A binder for this site on a Bacillales nucleotidyltransferase domain-containing protein must satisfy two kinds of chemistry at once. The surface is largely helical and mixes hydrocarbon side chains, which favor burial, with charged and polar groups, which need new partners when water is displaced. The binder here is a nanobody, and both chains are numbered sequentially, without an antibody numbering scheme. All structures and binding outcomes are computed, and none has experimental support.

Target sequence: MITLLRGSVNNLKKENVLYSNLDFYLFGSLLYTNSPNDIDLIIVYNKDKISIQDILLLRKHLYCSFFNEFKITLDITLLTKQEEKSLNFIQTEKAISLL

Starting nanobody sequence: QVQLVETGGGSVQAGDSLTLSCAASERTFSDYAMGWYRQVPGKEREPVAALLGIGGSTNYADSVEGRFTISRDNAKNTMYLRMSSLKPEDTAVYYCAASEYYYSPARYKYWGQGTQVTVSS

Structure prediction before any mutation:
Amino acid sequence: MITLLRGSVNNLKKENVLYSNLDFYLFGSLLYTNSPNDIDLIIVYNKDKISIQDILLLRKHLYCSFFNEFKITLDITLLTKQEEKSLNFIQTEKAISLL
Amino acid sequence: QVQLVETGGGSVQAGDSLTLSCAASERTFSDYAMGWYRQVPGKEREPVAALLGIGGSTNYADSVEGRFTISRDNAKNTMYLRMSSLKPEDTAVYYCAASEYYYSPARYKYWGQGTQVTVSS
């Protein structure tokens, strides 16, 4: 599962400059069980490079794309770089980088 | 079917500016994701700039950020790439691309035939 997710993120980043400004992290039960219902992702984005309207539409597209292609249900948390810095969510949740 | 036609390529000297245009033959692209790509012979096509439909977000490859500007005129069905401070390494065939959907992270459906940009030192 993790290898599949990393491969998918790497392909996105290679094919569209939009994704090169996003950081993807995996957290939640997938790190500790083989049978999660949902895959928990964090996307950290720069609000100066992508608007909230566009990042919300991108989240919807990623959810649909992964479900249609892999039958994977994503639960995507969006954080700006400033929000992550303030919340320290990645460290607190022991999230791992996908890229 | 949508046809994309690039114009505005040519030969210029390092430091010059050049603006590429990408005209669409049909339909308004106000909600489509669009982008510019470039290809040097013998290398894979690489992304240069992207413009998203609804929010109008723009993103650039590191090698061109600060020098290139992507924009769109929806009334004219035309996307632009304004290239300033051109360098010899910007020499390539430039392609415009558009998605059929708002966001297509893996694939653009429509591609132009390309326009040559040559930058001499």

Each variant is built from, and compared with, the best design so far, called the reference. The starting nanobody is the first reference.

## Variant 1: CDR2 and position 106

For L52Y, G55S, S57K and A106N, the predicted binding verdict is unfavorable. In the reference, binder Leu52 rests against target Leu18, Ile50 and Asp54. The backbone of binder Gly55 hydrogen-bonds to that aspartate, and binder Ser57 bonds to both it and target Ser51. Lysine could pair with an aspartate but probably cannot reproduce serine's short-range bonds. The variant has no reliable modelled position, so its contacts are unknown, and it is discarded.

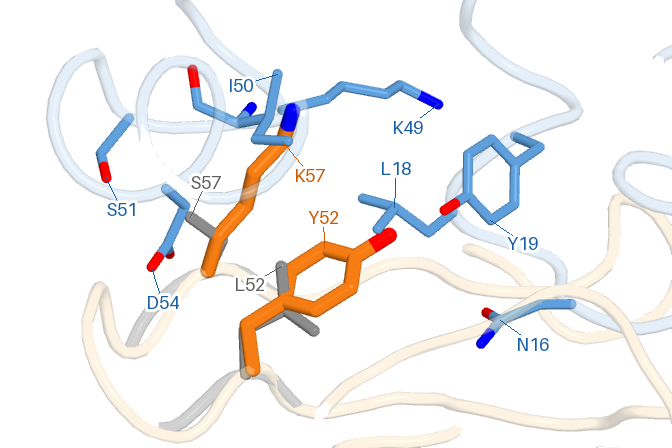
S57K and L52Y overlaid on the reference pose near target Leu18, Ile50, Ser51 and Asp54, with old side chains gray, new ones orange and target residues blue. The close-ups each come from a single predicted structure, whose polar contacts are dashed; the text goes by what most predictions agree on, which may be fewer bonds.

## Variant 2: CDR2 and CDR3

With L52R, G55Y, Y103S and R107L, predicted affinity is compromised. Arginine brings charge to the partly nonpolar seat of binder Leu52, while serine removes the ring that binder Tyr103 lays against target Leu57 and His61. Either could contribute, but no dependable complex emerges to show it.

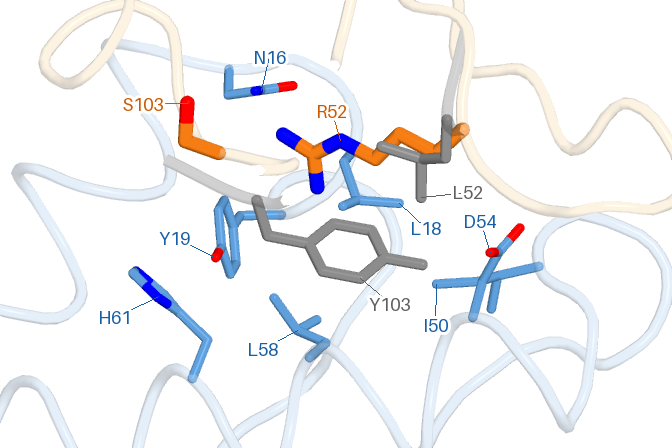
L52R and Y103S overlaid on the reference pose near target Leu18, Ile50, Asp54 and His61.

## Variant 3: positions 55, 59, 104 and 105

G55H, N59T, S104N and P105N give a looser predicted binder than the reference. Binder Asn59 lies against target Val17 and Leu18 and hydrogen-bonds to target Asn21 and the Lys49 backbone. Threonine is shorter and may miss these partners, although the uncertain pose leaves the cause open.

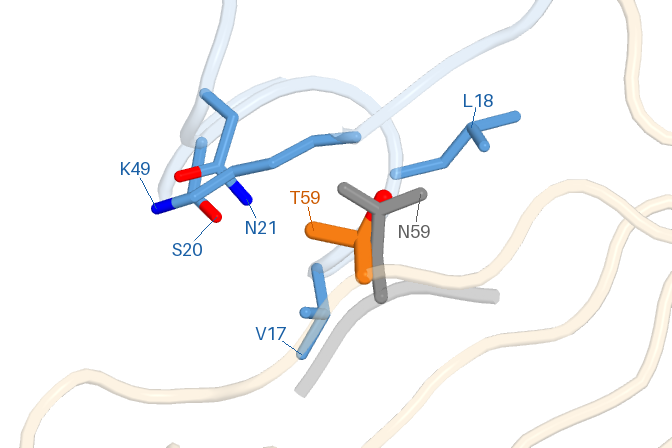
N59T beside target Val17, Leu18, Asn21 and Lys49.

## Variant 4: positions 56 to 58 and 104

Binding after G56K, S57I, T58W and S104F is predicted to be worse. Isoleucine lacks the hydroxyl that binder Ser57 offers to target Ser51 and Asp54, and the other changes add bulk where contact is marginal. No convincing arrangement is found.

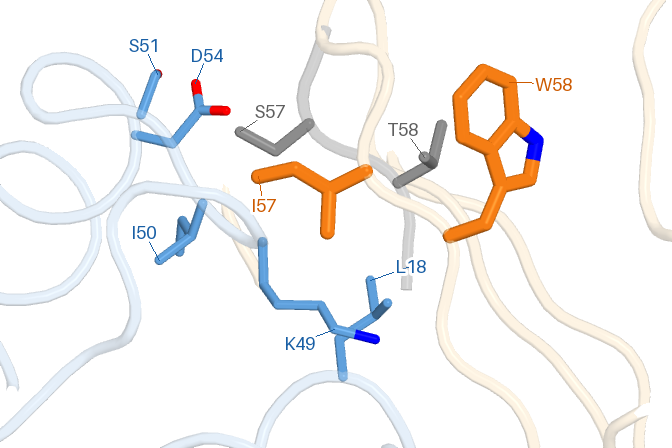
S57I and T58W beside target Lys49, Ile50, Ser51 and Asp54.

## Variant 5: positions 50, 59, 103 and 105

The prediction places A50H, N59E, Y103F and P105F below the reference. Glutamate's side chain cannot donate hydrogen bonds as binder Asn59 does, and it brings charge near target Val17 and Leu18. Both phenylalanines replace residues that meet target His61. With the pose unresolved, these effects cannot be separated.

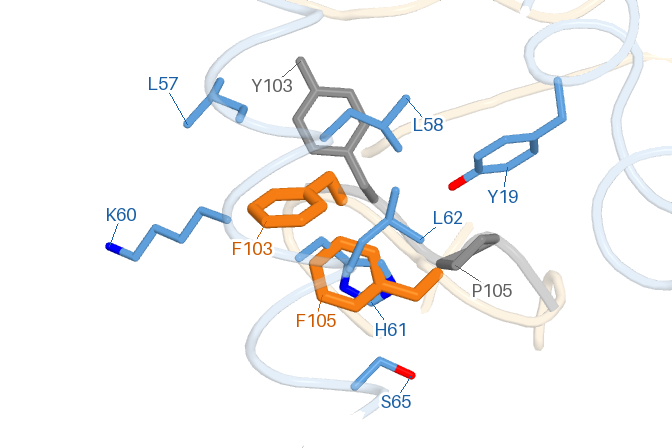
P105F and Y103F overlaid on the reference pose near target Leu57, His61 and Leu62.

## Variant 6: position 50

Relative to the reference, A50R weakens the predicted association. Binder Ala50 only grazes target Asn16 and Val17, yet this change alone leaves the complex poorly defined. Light contact need not mean free space, and a long, charged side chain probably does not fit.

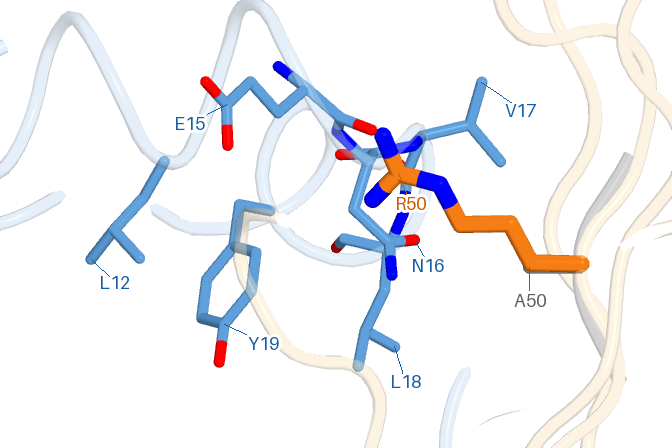
A50R overlaid on the reference pose near target Asn16, Val17 and Leu18.

## Variant 7: position 105

For P105Y, the computed verdict is unfavorable. Binder Pro105 sits against target His61, and proline's ring restricts the backbone of CDR3. Tyrosine releases that restriction and adds a phenol, but it yields no trustworthy pose, so the contacts do not explain the loss.

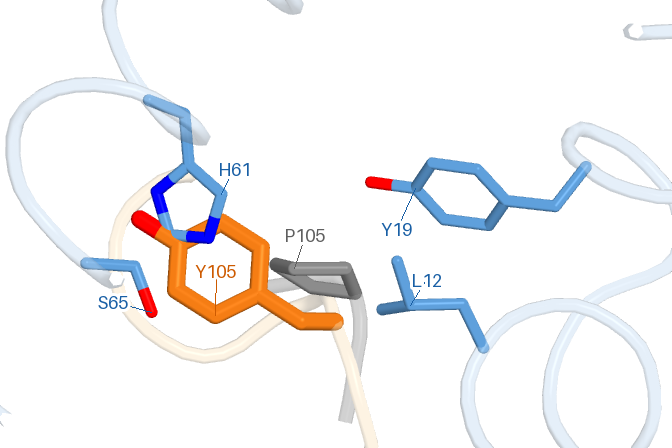
P105Y overlaid on the reference pose near target Leu12, Tyr19, His61 and Ser65.

## Variant 8: position 55

G55F compromises predicted affinity. The backbone bond from binder Gly55 to target Asp54 may depend on a close approach or a turn that glycine makes easily. This single change is enough to unsettle the model, and that reading also fits the serine, tyrosine and histidine variants above.

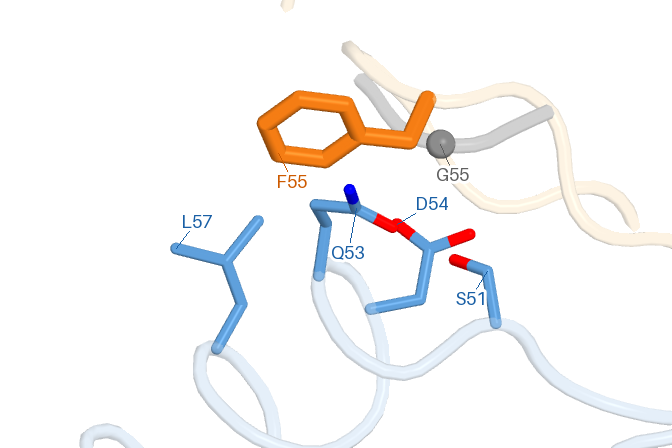
G55F beside target Ser51, Gln53, Asp54 and Leu57.

## Variant 9: positions 54 to 56 and 106

I54P, G55I, G56H and A106S produce a looser predicted binder. Binder Ile54 normally covers target Leu57. Replacing it with proline while removing both adjacent glycines plausibly distorts the CDR2 turn, and the nanobody cannot be placed reliably.

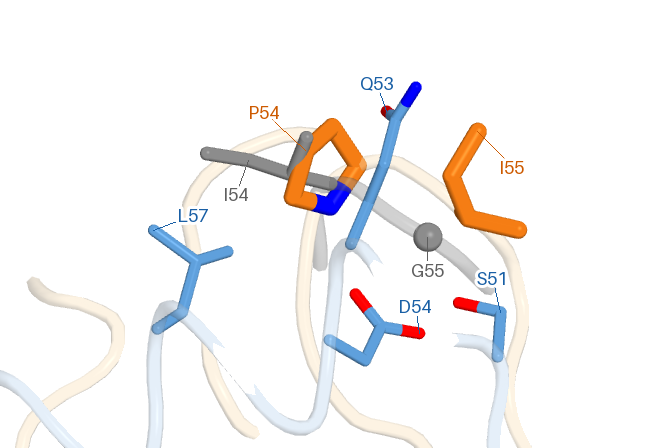
G55I and I54P beside target Gln53, Asp54 and Leu57.

## Variant 10: positions 54, 55, 57 and 104

Expected binding after I54R, G55H, S57N and S104Q is worse than that of the reference. Arginine replaces a hydrocarbon partner of target Leu57. Asparagine keeps binder position 57 polar but moves its bonding atoms outward. Because binder Gly55 is also lost and the pose is uncertain, asparagine's own effect is unknown.

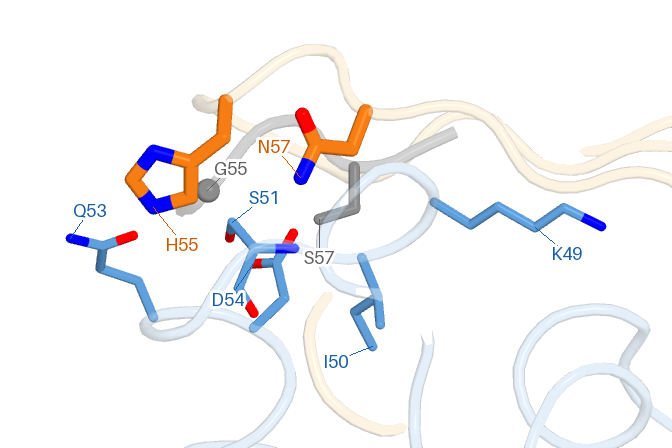
S57N and G55H beside target Ile50, Ser51 and Asp54.

## Variant 11: positions 55 and 105 to 107

G55P, P105T, A106G and R107H fall below the reference in the prediction. Proline has no backbone NH to offer target Asp54, and the changes at binder positions 105 and 106 probably loosen CDR3. No clear binding mode results.

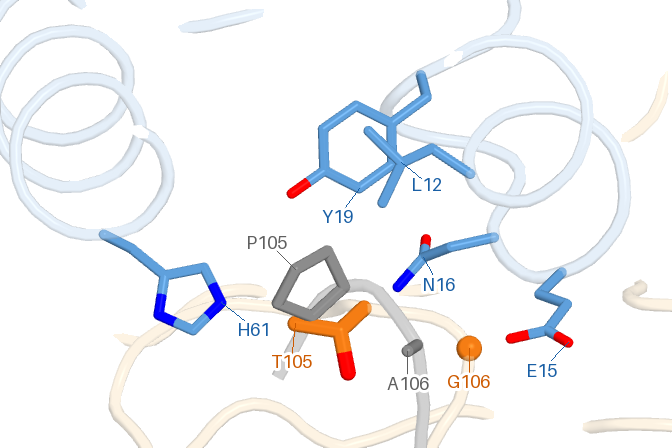
P105T and A106G overlaid on the reference pose near target Leu12, Glu15 and His61.

## Variant 12: positions 56, 58, 103 and 106

Together, G56L, T58N, Y103W and A106N weaken the modelled association. Tryptophan enlarges the ring facing target Leu57 and His61, while leucine replaces a CDR2 glycine near target Asp54. Crowding is possible at either place, but the model is too uncertain to tell.

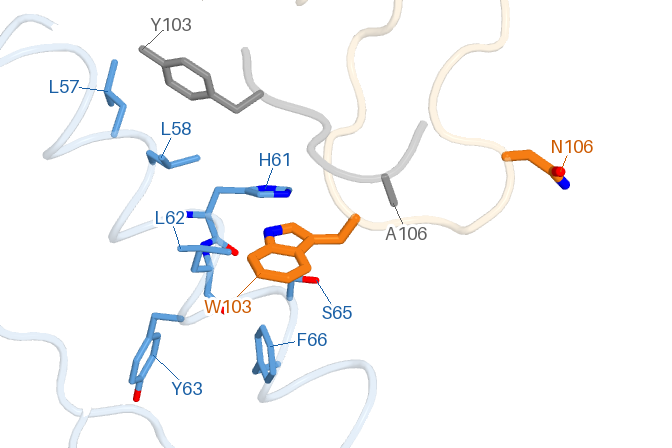
Y103W and A106N overlaid on the reference pose near target Leu57, His61, Leu62 and Phe66.

## Variant 13: position 108

For Y108H, the predicted verdict is unfavorable. Binder Tyr108 hydrogen-bonds to target Asn16, and the variant has no well-defined pose. The shorter histidine may fail to reach that partner, or may support the loop less well.

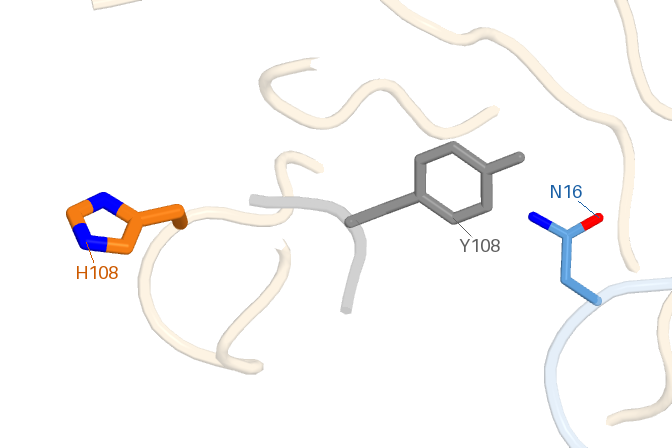
Y108H beside target Asn16.

## Variant 14: position 109

With K109A, predicted affinity is essentially unaltered. Neither lysine nor alanine at this binder position makes a lasting contact with the target, which suggests that the charge is dispensable. The change is not retained, and the starting design remains the reference.

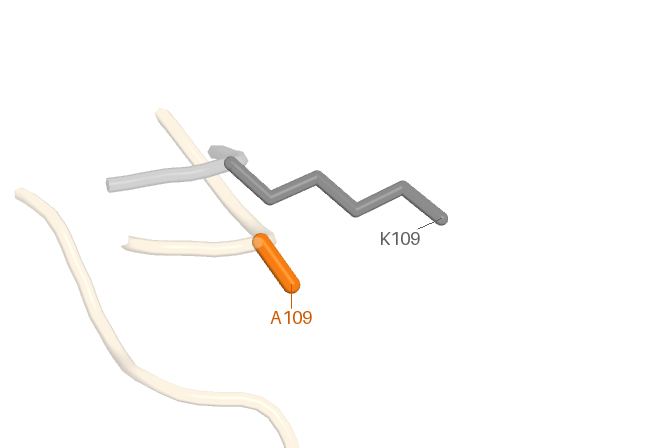
K109A, with no target residue close enough to be drawn.

## Variant 15: positions 52, 54, 102 and 107

L52V, I54Y, Y102F and R107L give a looser computed binder. Valine shortens the side chain meeting target Leu18 and Ile50, while binder Ile54 and Tyr102 both border target Leu57. The replacements are largely nonpolar, so shape may matter as well as hydrophobicity, though no credible pose is available to check.

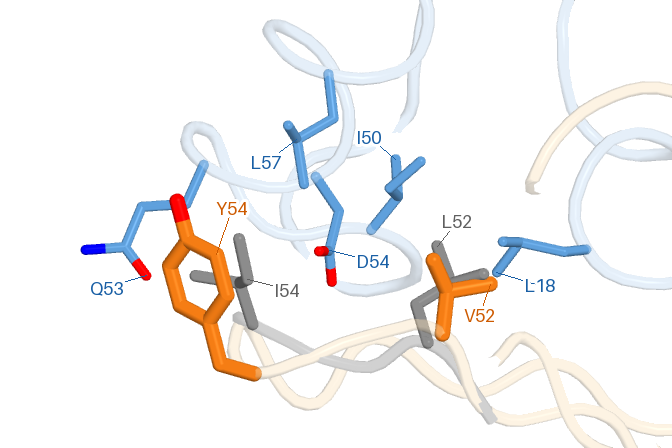
L52V and I54Y beside target Leu18, Ile50, Asp54 and Leu57.

## Variant 16: positions 56, 103, 105 and 107

Binding after G56R, Y103A, P105Q and R107L is predicted to be worse. Both binder Tyr103 and Pro105, which cover target His61, are replaced, perhaps without any compensating nonpolar contact. The placement is again doubtful.

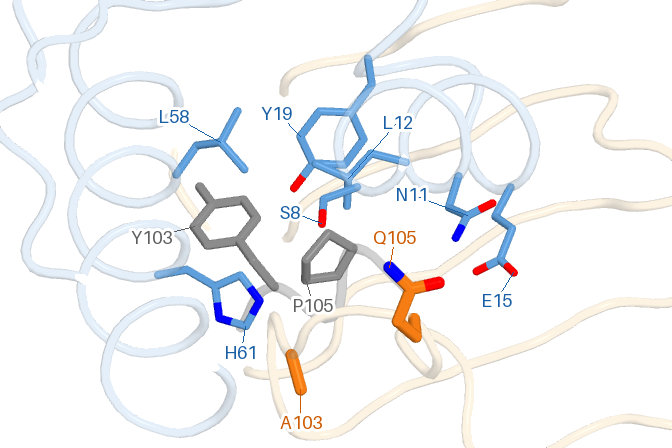
P105Q and Y103A overlaid on the reference pose near target Leu12, Tyr19, Leu58 and His61.

## Variant 17: positions 59, 103, 105 and 106

The prediction places N59I, Y103T, P105W and A106L far above the reference. Where proline met only target His61, binder Trp105 nestles among target Leu12, Leu62, Ser65 and Phe66. It hydrogen-bonds to target Glu69 and, through its backbone, to target Tyr19 and Ser65. An indole suits such a site because it combines a broad nonpolar face with an NH donor.

Binder Thr103 only brushes target His61, but binder Leu106 now lies against that residue. Binder Tyr101 gains a backbone bond to it and contact with target Leu57, and binder Arg107 forms a salt bridge with target Glu15. Binder Ile59 exchanges asparagine's hydrogen bonds for packing against target Val17, Leu18, Asn21 and Ile50. Binder Ser57 loses contact with target Ile50, and binder Tyr108 loses its bond to target Asn16.

The pattern suggests that CDR3 has reseated. Since tyrosine and phenylalanine at position 105 appear in poorer variants, the gain may require the indole, its altered neighbors, or both. No change can be credited alone, and all four enter the new reference.

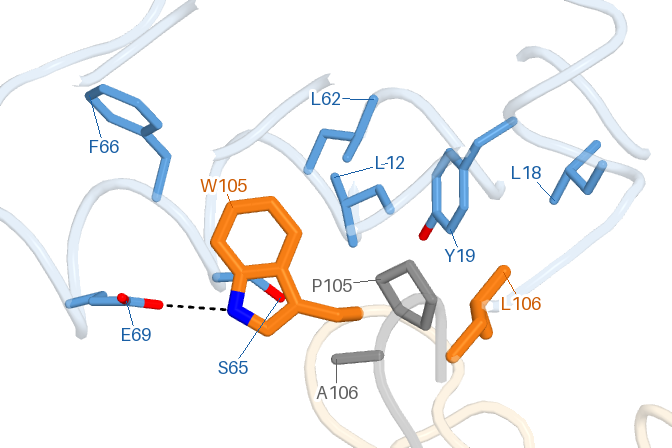
P105W and A106L beside target Leu12, Tyr19, Leu62, Ser65, Phe66 and Glu69.

## Variant 18: position 104

Relative to this reference, S104P strengthens the predicted association. Like serine, proline at this binder position only skims target Ser65, but the bond from binder Tyr108 to target Asn16 returns. Proline probably acts indirectly, stiffening the loop beside binder Trp105. The change is kept.

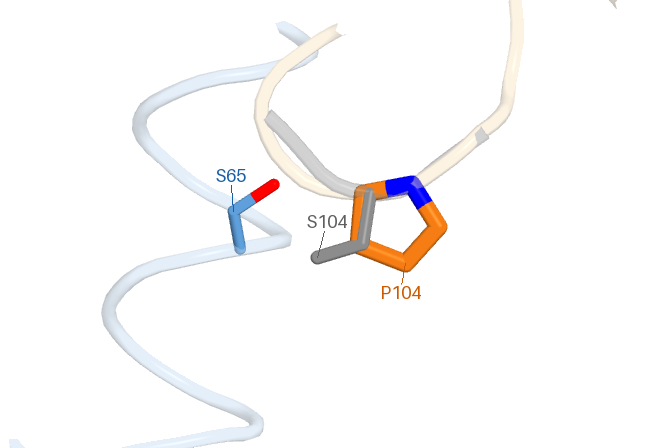
S104P beside target Ser65.

## The resulting design

Variant 18 is the best design overall, carrying N59I, Y103T, S104P, P105W and A106L. Its predicted binding is far better than that of the start, although the modelled interface is only moderately confident.

Final nanobody sequence: QVQLVETGGGSVQAGDSLTLSCAASERTFSDYAMGWYRQVPGKEREPVAALLGIGGSTIYADSVEGRFTISRDNAKNTMYLRMSSLKPEDTAVYYCAASEYYTPWLRYKYWGQGTQVTVSS

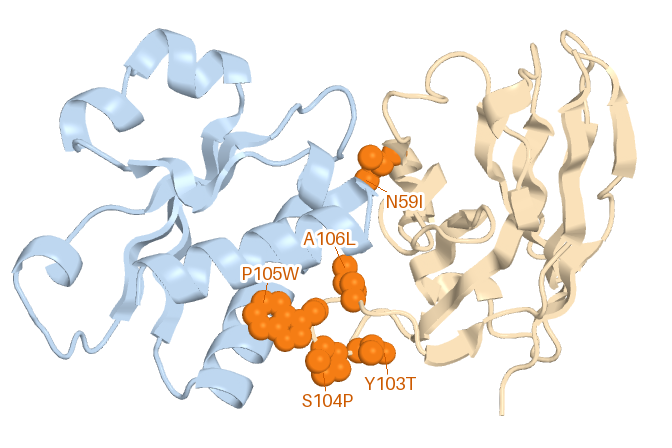
The final complex, with the target pale blue, the binder pale orange and side chains that differ from the start as orange spheres.

In CDR3, the predictions favor a design with tryptophan at position 105, set among target Leu12, Leu62, Phe66 and Phe70 and bonded to target Glu69. Around it, the binder has a rigid Pro104, a small Thr103, a nonpolar Leu106 against target His61 and Tyr101 against target Leu57. Binder Arg107 supplies positive charge to target Glu15, and binder Tyr108 reaches target Asn16.

In CDR2, they favor aliphatic side chains at binder positions 52, 54 and 59 over target Val17, Leu18, Ile50 and Leu57. Binder Gly55, Gly56 and Ser57 supply compact hydrogen-bonding partners for target Asp54, with the serine also engaging target Ser51. In the binder framework, which is never varied, Tyr37 and Pro47 meet the stretch around target Glu15, and Glu65 pairs with target Lys49.

The clearest changes to avoid, each unfavorable alone in the starting design, are arginine at binder position 50, phenylalanine at 55, tyrosine at 105 and histidine at 108. Every variant replacing binder Leu52, Ile54, Gly56 or Ser57 is also predicted to bind worse, but only in combination with other changes, so the case for preserving them is less direct.